# Side-chain swaps in an antibody Fv against ribosomal protein bS20

The target is small ribosomal subunit protein bS20 from unclassified Elusimicrobiota.

Target sequence: MAKLKTGRHTSAIKQNRKAMKRQGENRNSLRKIRTLAKQFEAAVTQKKKAEAGKLLSQCFSAWDKAAKTGLIHDNAASRKKARLSHKLSQLAQAA

Starting heavy and light chains, each numbered sequentially: VH: QVQLEQSGAEVKKPGSSVKVSCKASGPGFDDYTISWVRQAPGQGLEWMGRIIPYRGKTNYAQKFQGRVTFTADKSTATSYMELRSLKSEDTAVYYCARTIGYSNPHGLDVWGLGTTVTVSS VL: DIVMTQSPLSLPVIPGEPASISCRSSQSLVSSNGYGLPDWYLQKPGQSPQLLIYLIFMRASGVPDRFSGSGSGTDFTLTISRVEAEDVGVYYCLQGGFSPLLTFGGGTKLEIK

In silico complex, binder last:
């Protein structure tokens, strides 16, 4: 009978919908990482030690999750964490 | 809430090997790093190295290179430390400890109770 | 191979008085590579070590605010503003950051006079 190609079109539509959902989730994850890093840098500039430390921990968690899922390379995560850690250390001097 | 349960005390002869286990109870074994730290009687803490269980990636302190192997089993949430060619100087309490995250091997916020290993003739 | 040197080795303190413990690395922990965020640990008598401070100055959960950390370069300090009896034990720094090779300091025994 006449069910030729309908299953293929339905399957292609389902696969395309899944791919677009994944792309949206990836963009949201990258946006979260960038937002956390911006907030961290603002906290460092404003000399908010405790806030900056908490934000750095959140940045580490977001980078670690992104690296675990393959969204970013491990080396990129490590380089970014090292740069942010150096900025945090600028707040550590005794008054 | 994570707890680290270590295997029991061991008495070993020189030249043998020991394998200490460290079982995590609670969530998130895939999300952290396990470090191994030892303490000889009356002495300070000595960092031996670490493992990232979800990747099997290890780093060993130079003193232990070639003598120690860390492994992990995700299905049982258990990490292992094997030390070979034991000497009397290896008599110590062996701790496992975790850090949240994969790329910062410090901030050891959960510790096991320690496993005493005695190496004597 | 970073060597971490702690001082003093022994620190007798009167309860209620401040205390400071120093940790010095053999090379800069905040060099151009951005590594070196030491931790501080306390090992009370008969217990496993416990984390006090990470990222140079961040208190771990449940750690009283009388504990603080500071420093830069090669010199780092743990400060206890008012020592209490439960603070007795051996304090260790751990050089941190993103170096795969970590080293504990030799320890500082804090005791009540």
């Amino acid at each position: 009978m006449a069910k030729l190609k309908t299953g293929r079109h339905t399957s292609a539509i389902k696969q395309n919908r899944k791919a677009m959902k994944r792309q949206g989730e990836n963009r949201n994850s990258l946006r979260k990482i960038r937002t956390l890093a911006k907030q961290f840098e603002a906290a460092v500039t404003q000399k908010k030690k405790a806030e900056a430390g908490k934000l750095l921990s959140q940045c580490f968690s977001a980078w670690d999750k992104a690296a675990k899922t393959g969204l970013i390379h491990d080396n990129a995560a490590s380089r970014k964490k090292a740069r942010l850690s150096h900025k945090l250390s600028q707040l550590a001097q005794a008054a | 809430q994570v707890q680290l349960e270590q295997s029991g005390a061991e008495v070993k002869k020189p030249g043998s090997s020991v394998k200490v286990s460290c079982k995590a109870s609670g969530p998130g074994f895939d999300d952290y790093t396990i470090s191994w730290v030892r303490q000889a009687p009356g002495q300070g803490l000595e960092w031996m190295g670490r493992i990232i269980p979800y990747r099997g990636k290890t780093n060993y302190a130079q003193k232990f290179q070639g003598r120690v192997t860390f492994t992990a089993d995700k299905s049982t949430a258990t990490s292992y430390m094997e030390l070979r060619s034991l000497k009397s100087e290896d008599t110590a309490v062996y701790y496992c400890a975790r850090t949240i995250g994969y790329s910062n091997p410090h901030g050891l916020d959960v510790w096991g109770l320690g496993t005493t290993v005695t190496v004597s003739s | 191979d970073i060597v971490m040197t702690q001082s003093p080795l022994s620190l007798p303190v009167i309860p209620g008085e401040p205390a400071s413990i120093s940790c010095r690395s053999s090379q800069s922990l905040v060099s151009s590579n951005g590594y070196g965020l030491p931790d501080w640990y306390l090992q009370k008598p008969g217990q496993s070590p416990q984390l006090l401070i990470y990222l140079i100055f961040m208190r771990a959960s449940g750690v009283p605010d009388r504990f603080s950390g500071s420093g830069s370069g090669t010199d780092f300090t743990l400060t206890i503003s008012r020592v209490e009896a439960e603070d007795v034990g051996v304090y260790y720094c751990l050089q941190g950051g993103f170096s795969p090779l970590l080293t504990f300091g030799g320890g500082t025994k804090l005791e009540i006079k």

Every structure and binding outcome here is a computed prediction, and none has been measured.

1. The heavy p.Tyr102Val/p.Asn104Asp variant is predicted to bind about as well as the starting design, which remains the parent sequence. In CDR-H3, Val102 keeps the backbone hydrogen bond to target Asp64 but loses the tyrosine's packing against Asp64 and Lys68. Heavy position 104 makes no steady contact either way. A new hydrogen bond from heavy His106 to target Ser57 may compensate.

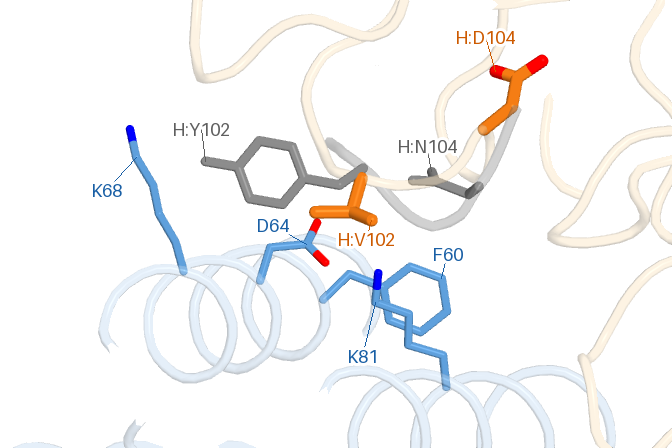
Heavy p.Tyr102Val/p.Asn104Asp near target Asp64, Lys68 and Lys81, with old side chains gray, new ones orange and target residues blue. Each close-up shows one of several predicted models, with close polar atoms joined by dashes; some don't hold up in repeat predictions, and the text doesn't count them.

2. For heavy p.Gly101His with light p.Tyr54Ser/p.Phe57Tyr, the prediction in a word is worse, so the parent sequence stands. Heavy His101 reaches target Ser57, while light Ser54 loses a faint contact there. In CDR-L2, Tyr57 hydrogen-bonds to the target Lys49 backbone but gives up Leu91, and light Leu55 leaves target Leu88. The added polar contact may not repay the lost hydrophobic packing.

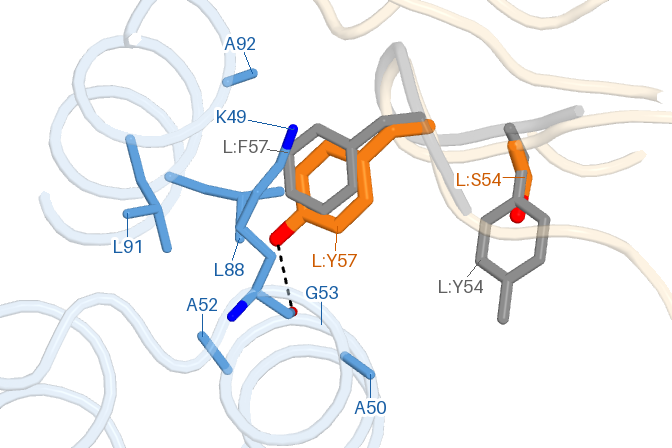
Light p.Tyr54Ser/p.Phe57Tyr with target Lys49, Leu88, Leu91 and Ala92.

3. Heavy p.Gly101Trp with light p.Gly34Ala, modelled against the target, gives a gain in affinity and becomes the parent sequence. Where glycine only grazes target Asp64, the broad indole lies against Ser61, Asp64, Lys65 and Lys68. Light Ala34, in CDR-L1, merely brushes target Ala82. The added buried surface is a plausible cause, although neither swap is tested alone.

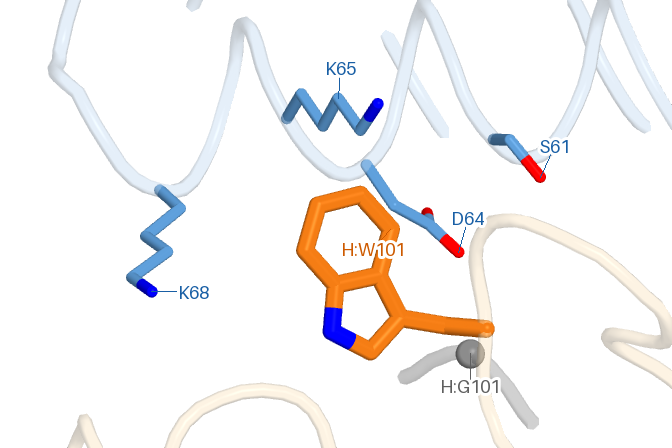
Heavy p.Gly101Trp with target Ser61, Asp64, Lys65 and Lys68.

4. With light p.Leu37Tyr/p.Phe57Leu, predicted affinity falls relative to the parent sequence, which is retained. Light Tyr37 keeps target Ser85 but loses Leu88, and the smaller light Leu57 no longer reaches target Leu91. Light Leu55 also leaves target Gly53 and Leu56. Thinner coverage of these nonpolar residues probably explains the loss.

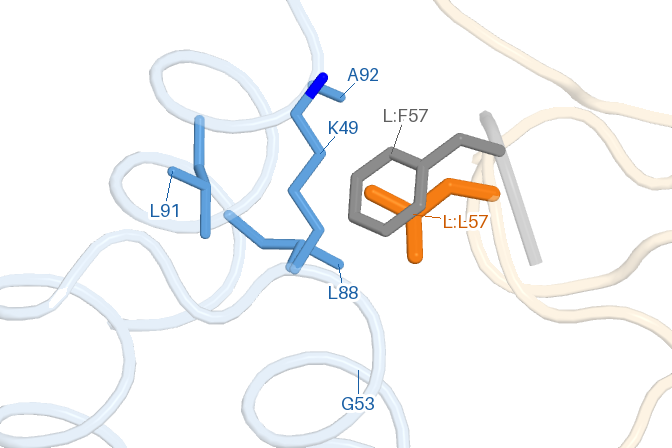
Light p.Phe57Leu with target Lys49, Leu88, Leu91 and Ala92.

5. The heavy p.Arg55Lys/p.Trp101Gly variant is expected to bind about as well, leaving the parent sequence unchanged. In CDR-H2, lysine preserves arginine's salt bridge to target Asp74. The indole's packing disappears, but heavy Tyr102 regains contacts with target Asp64 and Lys68. Tryptophan thus seems dispensable in this setting, which cautions against crediting it alone for variant 3.

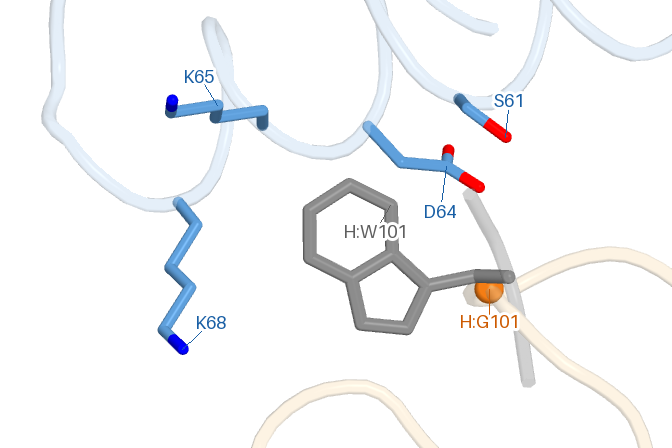
Heavy p.Trp101Gly with target Ser61, Asp64, Lys65 and Lys68.

6. The one-word forecast for heavy p.Tyr102Asn with light p.Ser32Gly/p.Leu55Ile is worse, and the swaps are dropped. Heavy Asn102 engages target Asp64, and light Gly32 grazes target His86. Light Ile55 keeps target Leu88 but trades Gly53 and Leu56 for Phe60. The binder shifts, with heavy Trp101 leaving target Ser61 and Lys65, so blame is hard to assign.

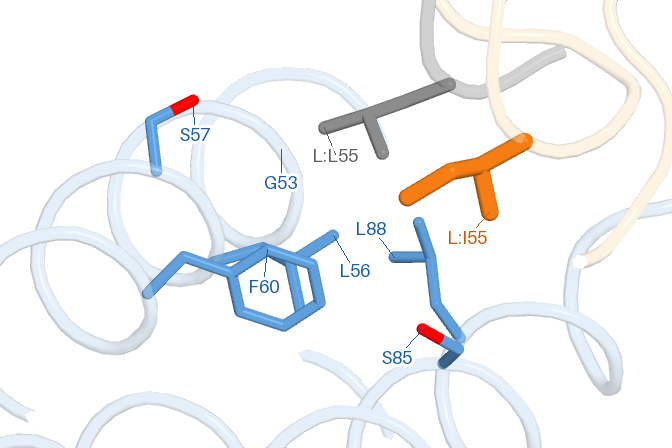
Light p.Leu55Ile with target Gly53, Leu56, Phe60 and Leu88.

7. Heavy p.Arg55Glu shows a computed gain in affinity and becomes the parent sequence. The charge reversal removes the salt bridge to target Asp74, and glutamate finds no steady partner. Heavy Asp30 also loses its salt bridge to target Lys68. Meanwhile, heavy Trp101 moves from target Ser61 and Asp64 to Ser57, packing there and hydrogen-bonding to both side chain and backbone. The benefit may come from this reseating, or from a better charge match to a lysine-rich target.

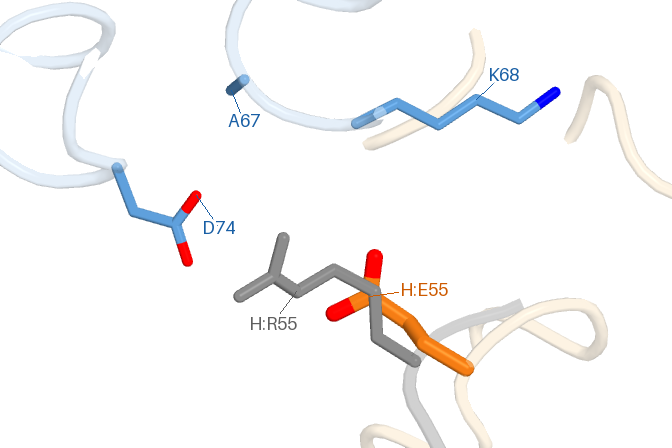
Heavy p.Arg55Glu with target Ala67, Lys68 and Asp74.

8. With heavy p.Asn104Arg, expected affinity drops far below that of the parent sequence, which stays. Asparagine lightly touches target Phe60, Asp64 and Lys81. Arginine packs against Phe60, while heavy Trp101 loses both that ring and its hydrogen bond to the target Ser57 backbone. The long cation may crowd the indole and sit poorly near target Lys81.

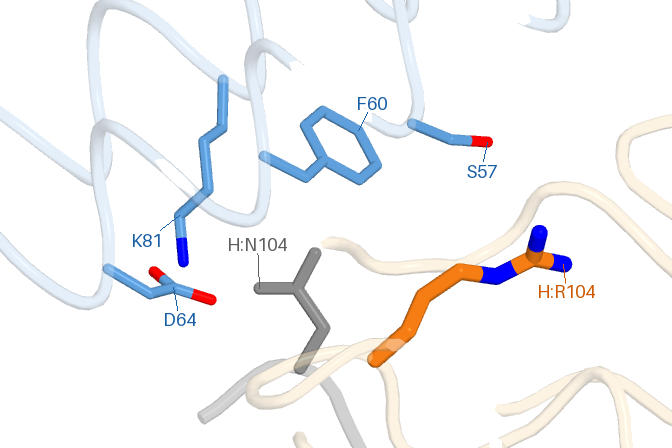
Heavy p.Asn104Arg with target Ser57, Phe60, Asp64 and Lys81.

9. The heavy p.Tyr102Leu/p.Ser103Gly/p.His106Ile variant is predicted to bind better and becomes the parent sequence. Heavy Leu102 still packs against target Asp64 and Lys68, though without the backbone hydrogen bond. Heavy Gly103 keeps its own backbone bond to Asp64 while shedding serine's side-chain bonds to Asp64 and Lys81. Heavy Ile106 makes no steady contact, and light Ala34 gains target Phe60. Glycine may let the loop settle more comfortably, but the contacts alone do not explain the gain.

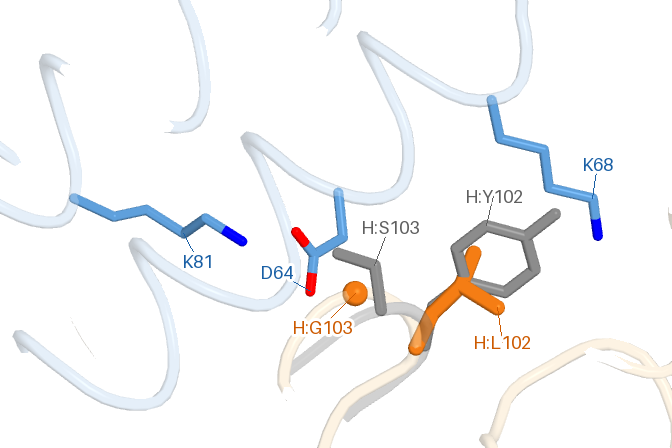
Heavy p.Tyr102Leu/p.Ser103Gly with target Asp64, Lys68 and Lys81.

10. In brief, heavy p.Asp31Glu/p.Trp101Tyr/p.Asn104Asp is predicted to be far worse, and it is set aside. In CDR-H1, the longer Glu31 loses the salt bridge to target Lys68 despite keeping its charge. Heavy Tyr101 gives up the indole's hold on target Ser57 and Phe60, and heavy Asp104 lacks asparagine's hydrogen bond to target Lys81. Any of these losses could contribute.

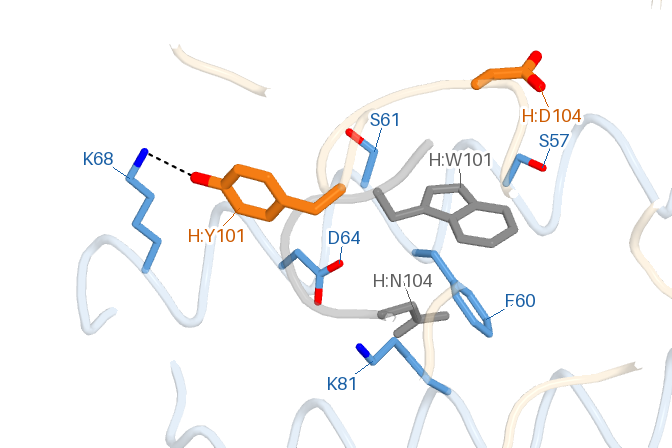
Heavy p.Trp101Tyr/p.Asn104Asp with target Ser57, Phe60, Asp64 and Lys81.

11. Light p.Ala34Arg/p.Phe57Met, modelled against the target, gives a large loss in affinity and is not kept. Alanine packs against target Phe60 and Lys81, whereas arginine only brushes Ala82, perhaps being too long and too positive for the site. Light Met57, like tyrosine and leucine before it, misses target Leu91.

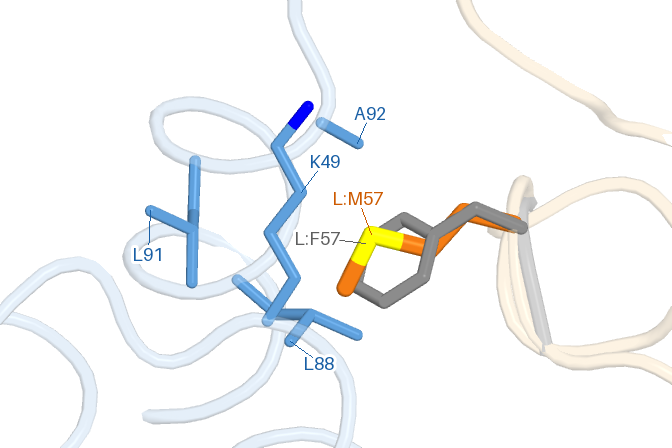
Light p.Phe57Met with target Lys49, Leu88, Leu91 and Ala92.

12. With light p.Leu55Gln, computed affinity falls steeply, so the parent sequence stands. Glutamine keeps target Leu88 and hydrogen-bonds to Ser57, but abandons Gly53 and Leu56. Heavy Trp101, Gly103 and Asn104 each lose a hydrogen bond too. This single swap suggests that leucine's nonpolar fit helps seat both chains.

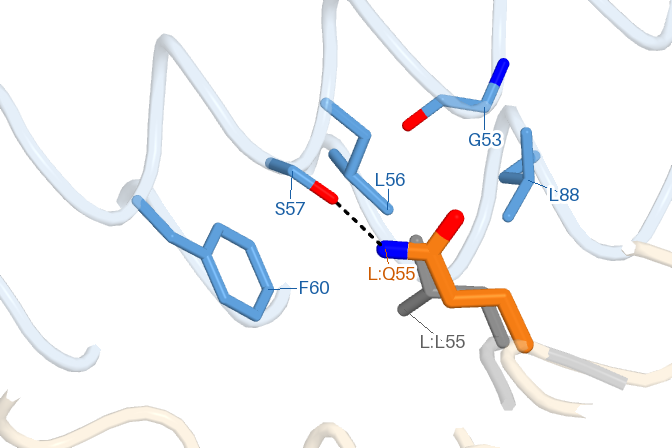
Light p.Leu55Gln with target Gly53, Leu56, Ser57 and Leu88.

13. The heavy p.Trp101Tyr/p.Asn104Asp variant is expected to bind far worse and is not adopted. Heavy Tyr101 touches target Ser57 without the hydrogen bonds or the Phe60 packing. Heavy Asp104 forms a salt bridge with target Lys81 but lies near the like-charged Asp64, which may cancel the benefit. This pair is enough for a large loss without the heavy position 31 swap of variant 10.

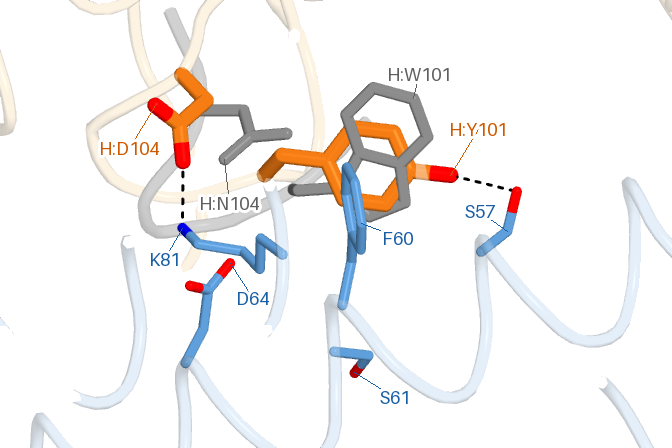
Heavy p.Trp101Tyr/p.Asn104Asp with target Ser57, Phe60, Asp64 and Lys81.

14. The short forecast for heavy p.Trp101Tyr/p.Leu102Tyr with light p.Ala34Gly is far worse, and the parent sequence remains. Heavy Tyr101 again lacks the bonds to target Ser57, and heavy Tyr102 trades target Lys68 for Lys65. Without its methyl group, light position 34 loses target Phe60 and Lys81. All three swaps undo earlier contacts, so none can be singled out.

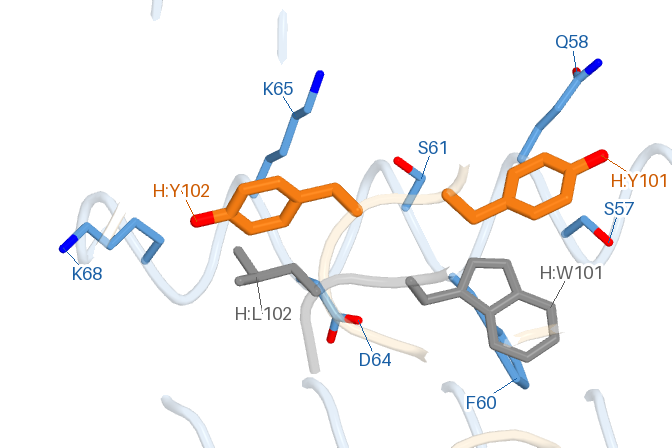
Heavy p.Trp101Tyr/p.Leu102Tyr with target Ser57, Phe60, Lys65 and Lys68.

15. Heavy p.Asp30Tyr/p.Ile100Leu/p.Trp101Leu shows a large computed loss in affinity and is discarded. Heavy Tyr30 loses the backbone hydrogen bond to target Lys68, and heavy Leu100 a faint contact with target Ser57. Heavy Leu101 bonds through its backbone to target Ser61, but has neither the indole's breadth nor its side-chain donor. Heavy Leu102 and Gly103 also release target Asp64, suggesting a wider disturbance of the loop.

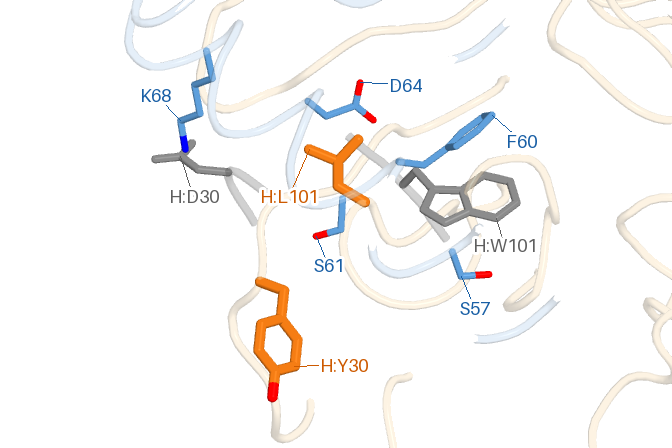
Heavy p.Asp30Tyr/p.Trp101Leu with target Ser57, Phe60, Ser61 and Lys68.

16. With heavy p.Asp31Gln/p.Leu102Asp and light p.Ala34Leu, predicted affinity lies far below that of the parent sequence, which is kept. Neutral heavy Gln31 loses the salt bridge to target Lys68, although heavy Glu55 picks one up. Heavy Asp102 makes no steady contact, possibly repelled by target Asp64. The bulkier light Leu34 trades target Phe60 for Ser78, and heavy Trp101 loses its bonds to target Ser57.

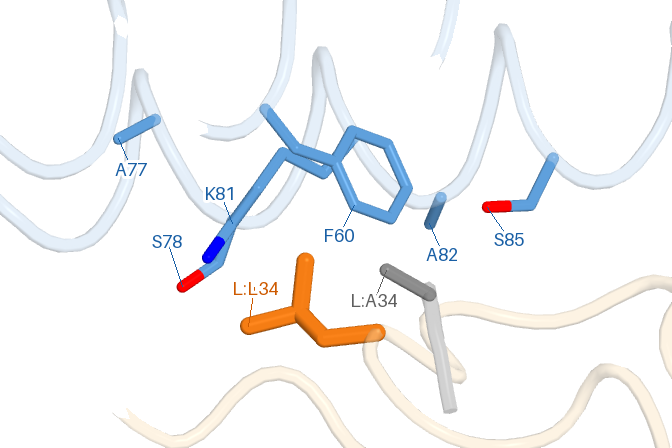
Light p.Ala34Leu with target Phe60, Ser78 and Lys81.

17. The variant combining heavy p.Asn104Ile with light p.Ser32Phe/p.Leu37Lys is predicted to bind far worse and is not carried forward. No reliable bound arrangement emerges, so its contacts cannot be read. Isoleucine lacks the amide that bonds to target Lys81, phenylalanine adds bulk near target Ala82, and lysine puts a charge where leucine packs against target Ser85. Which of these matters is unknown.

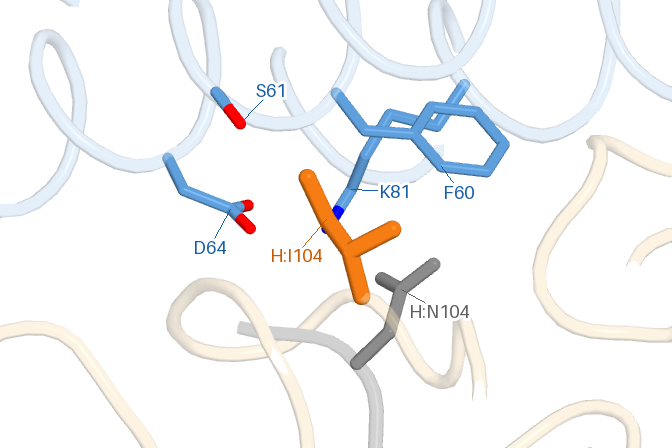
Heavy p.Asn104Ile laid onto the parent sequence's pose, with target Phe60, Asp64 and Lys81.

18. Put briefly, heavy p.Leu102Phe is predicted to be far worse, and leucine stays. The ring packs against the same target residues, Asp64 and Lys68, but heavy Asp30 and Gly103 lose their backbone hydrogen bonds to that pair, and light Ala34 leaves target Phe60. Tyrosine is tolerated here in earlier parent sequences, so the ring may clash only with the remodelled loop.

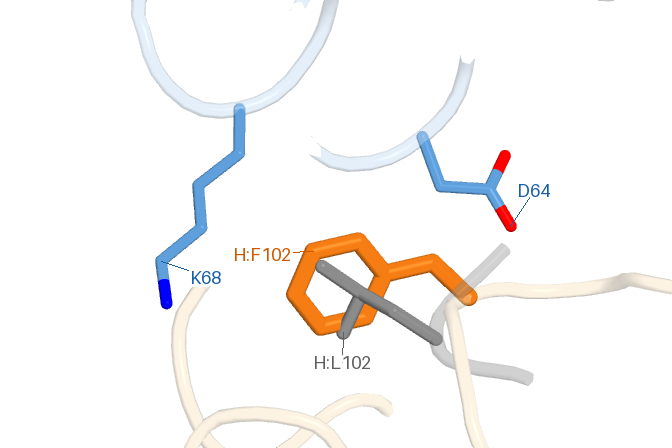
Heavy p.Leu102Phe with target Asp64 and Lys68.

The best design is variant 9, carrying heavy p.Arg55Glu/p.Gly101Trp/p.Tyr102Leu/p.Ser103Gly/p.His106Ile and light p.Gly34Ala. It is predicted to bind far better than the starting design, with a confidently modelled interface.

Final sequences: VH: QVQLEQSGAEVKKPGSSVKVSCKASGPGFDDYTISWVRQAPGQGLEWMGRIIPYEGKTNYAQKFQGRVTFTADKSTATSYMELRSLKSEDTAVYYCARTIWLGNPIGLDVWGLGTTVTVSS VL: DIVMTQSPLSLPVIPGEPASISCRSSQSLVSSNAYGLPDWYLQKPGQSPQLLIYLIFMRASGVPDRFSGSGSGTDFTLTISRVEAEDVGVYYCLQGGFSPLLTFGGGTKLEIK

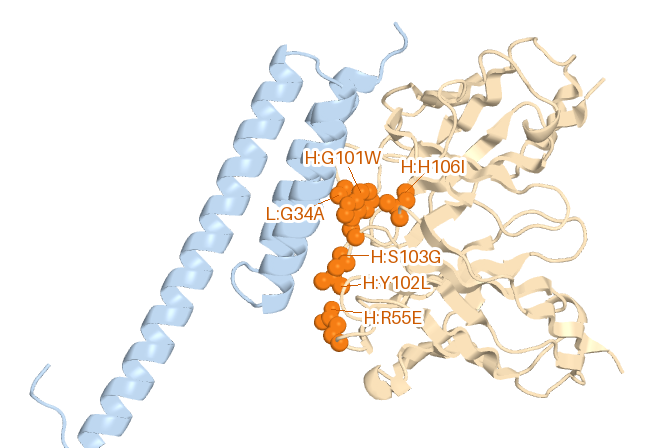
The final complex, with the target pale blue, the binder pale orange and side chains that differ from the start shown as orange spheres.

The predictions favor nonpolar coverage of target Leu56, Leu88, Leu91 and Ala92 by light Leu55, Ile56 and Phe57. Of the residues tried at light position 57, only phenylalanine reaches Leu91. Light Leu37 covers target Ser85, and the small light Ala34 fits against target Phe60 and Lys81.

In the final heavy chain, they favor tryptophan at 101, which both packs and hydrogen-bonds around target Ser57 and Phe60. It is followed by leucine at 102 against target Asp64 and Lys68, glycine at 103 bonding to Asp64, and a neutral asparagine at 104 bonding to Lys81. Aspartate at 31 pairs with target Lys68, and glutamate is preferred to arginine at 55, even at the cost of a salt bridge.

The clearest swaps to avoid are glutamine at light 55, arginine at heavy 104 and, in the final loop, phenylalanine at heavy 102. Replacing heavy Trp101 in that loop, or changing light Ala34, also looks unfavorable, though only from combined swaps. Across these predictions, a new hydrogen bond or salt bridge seldom pays when the packing around it is lost.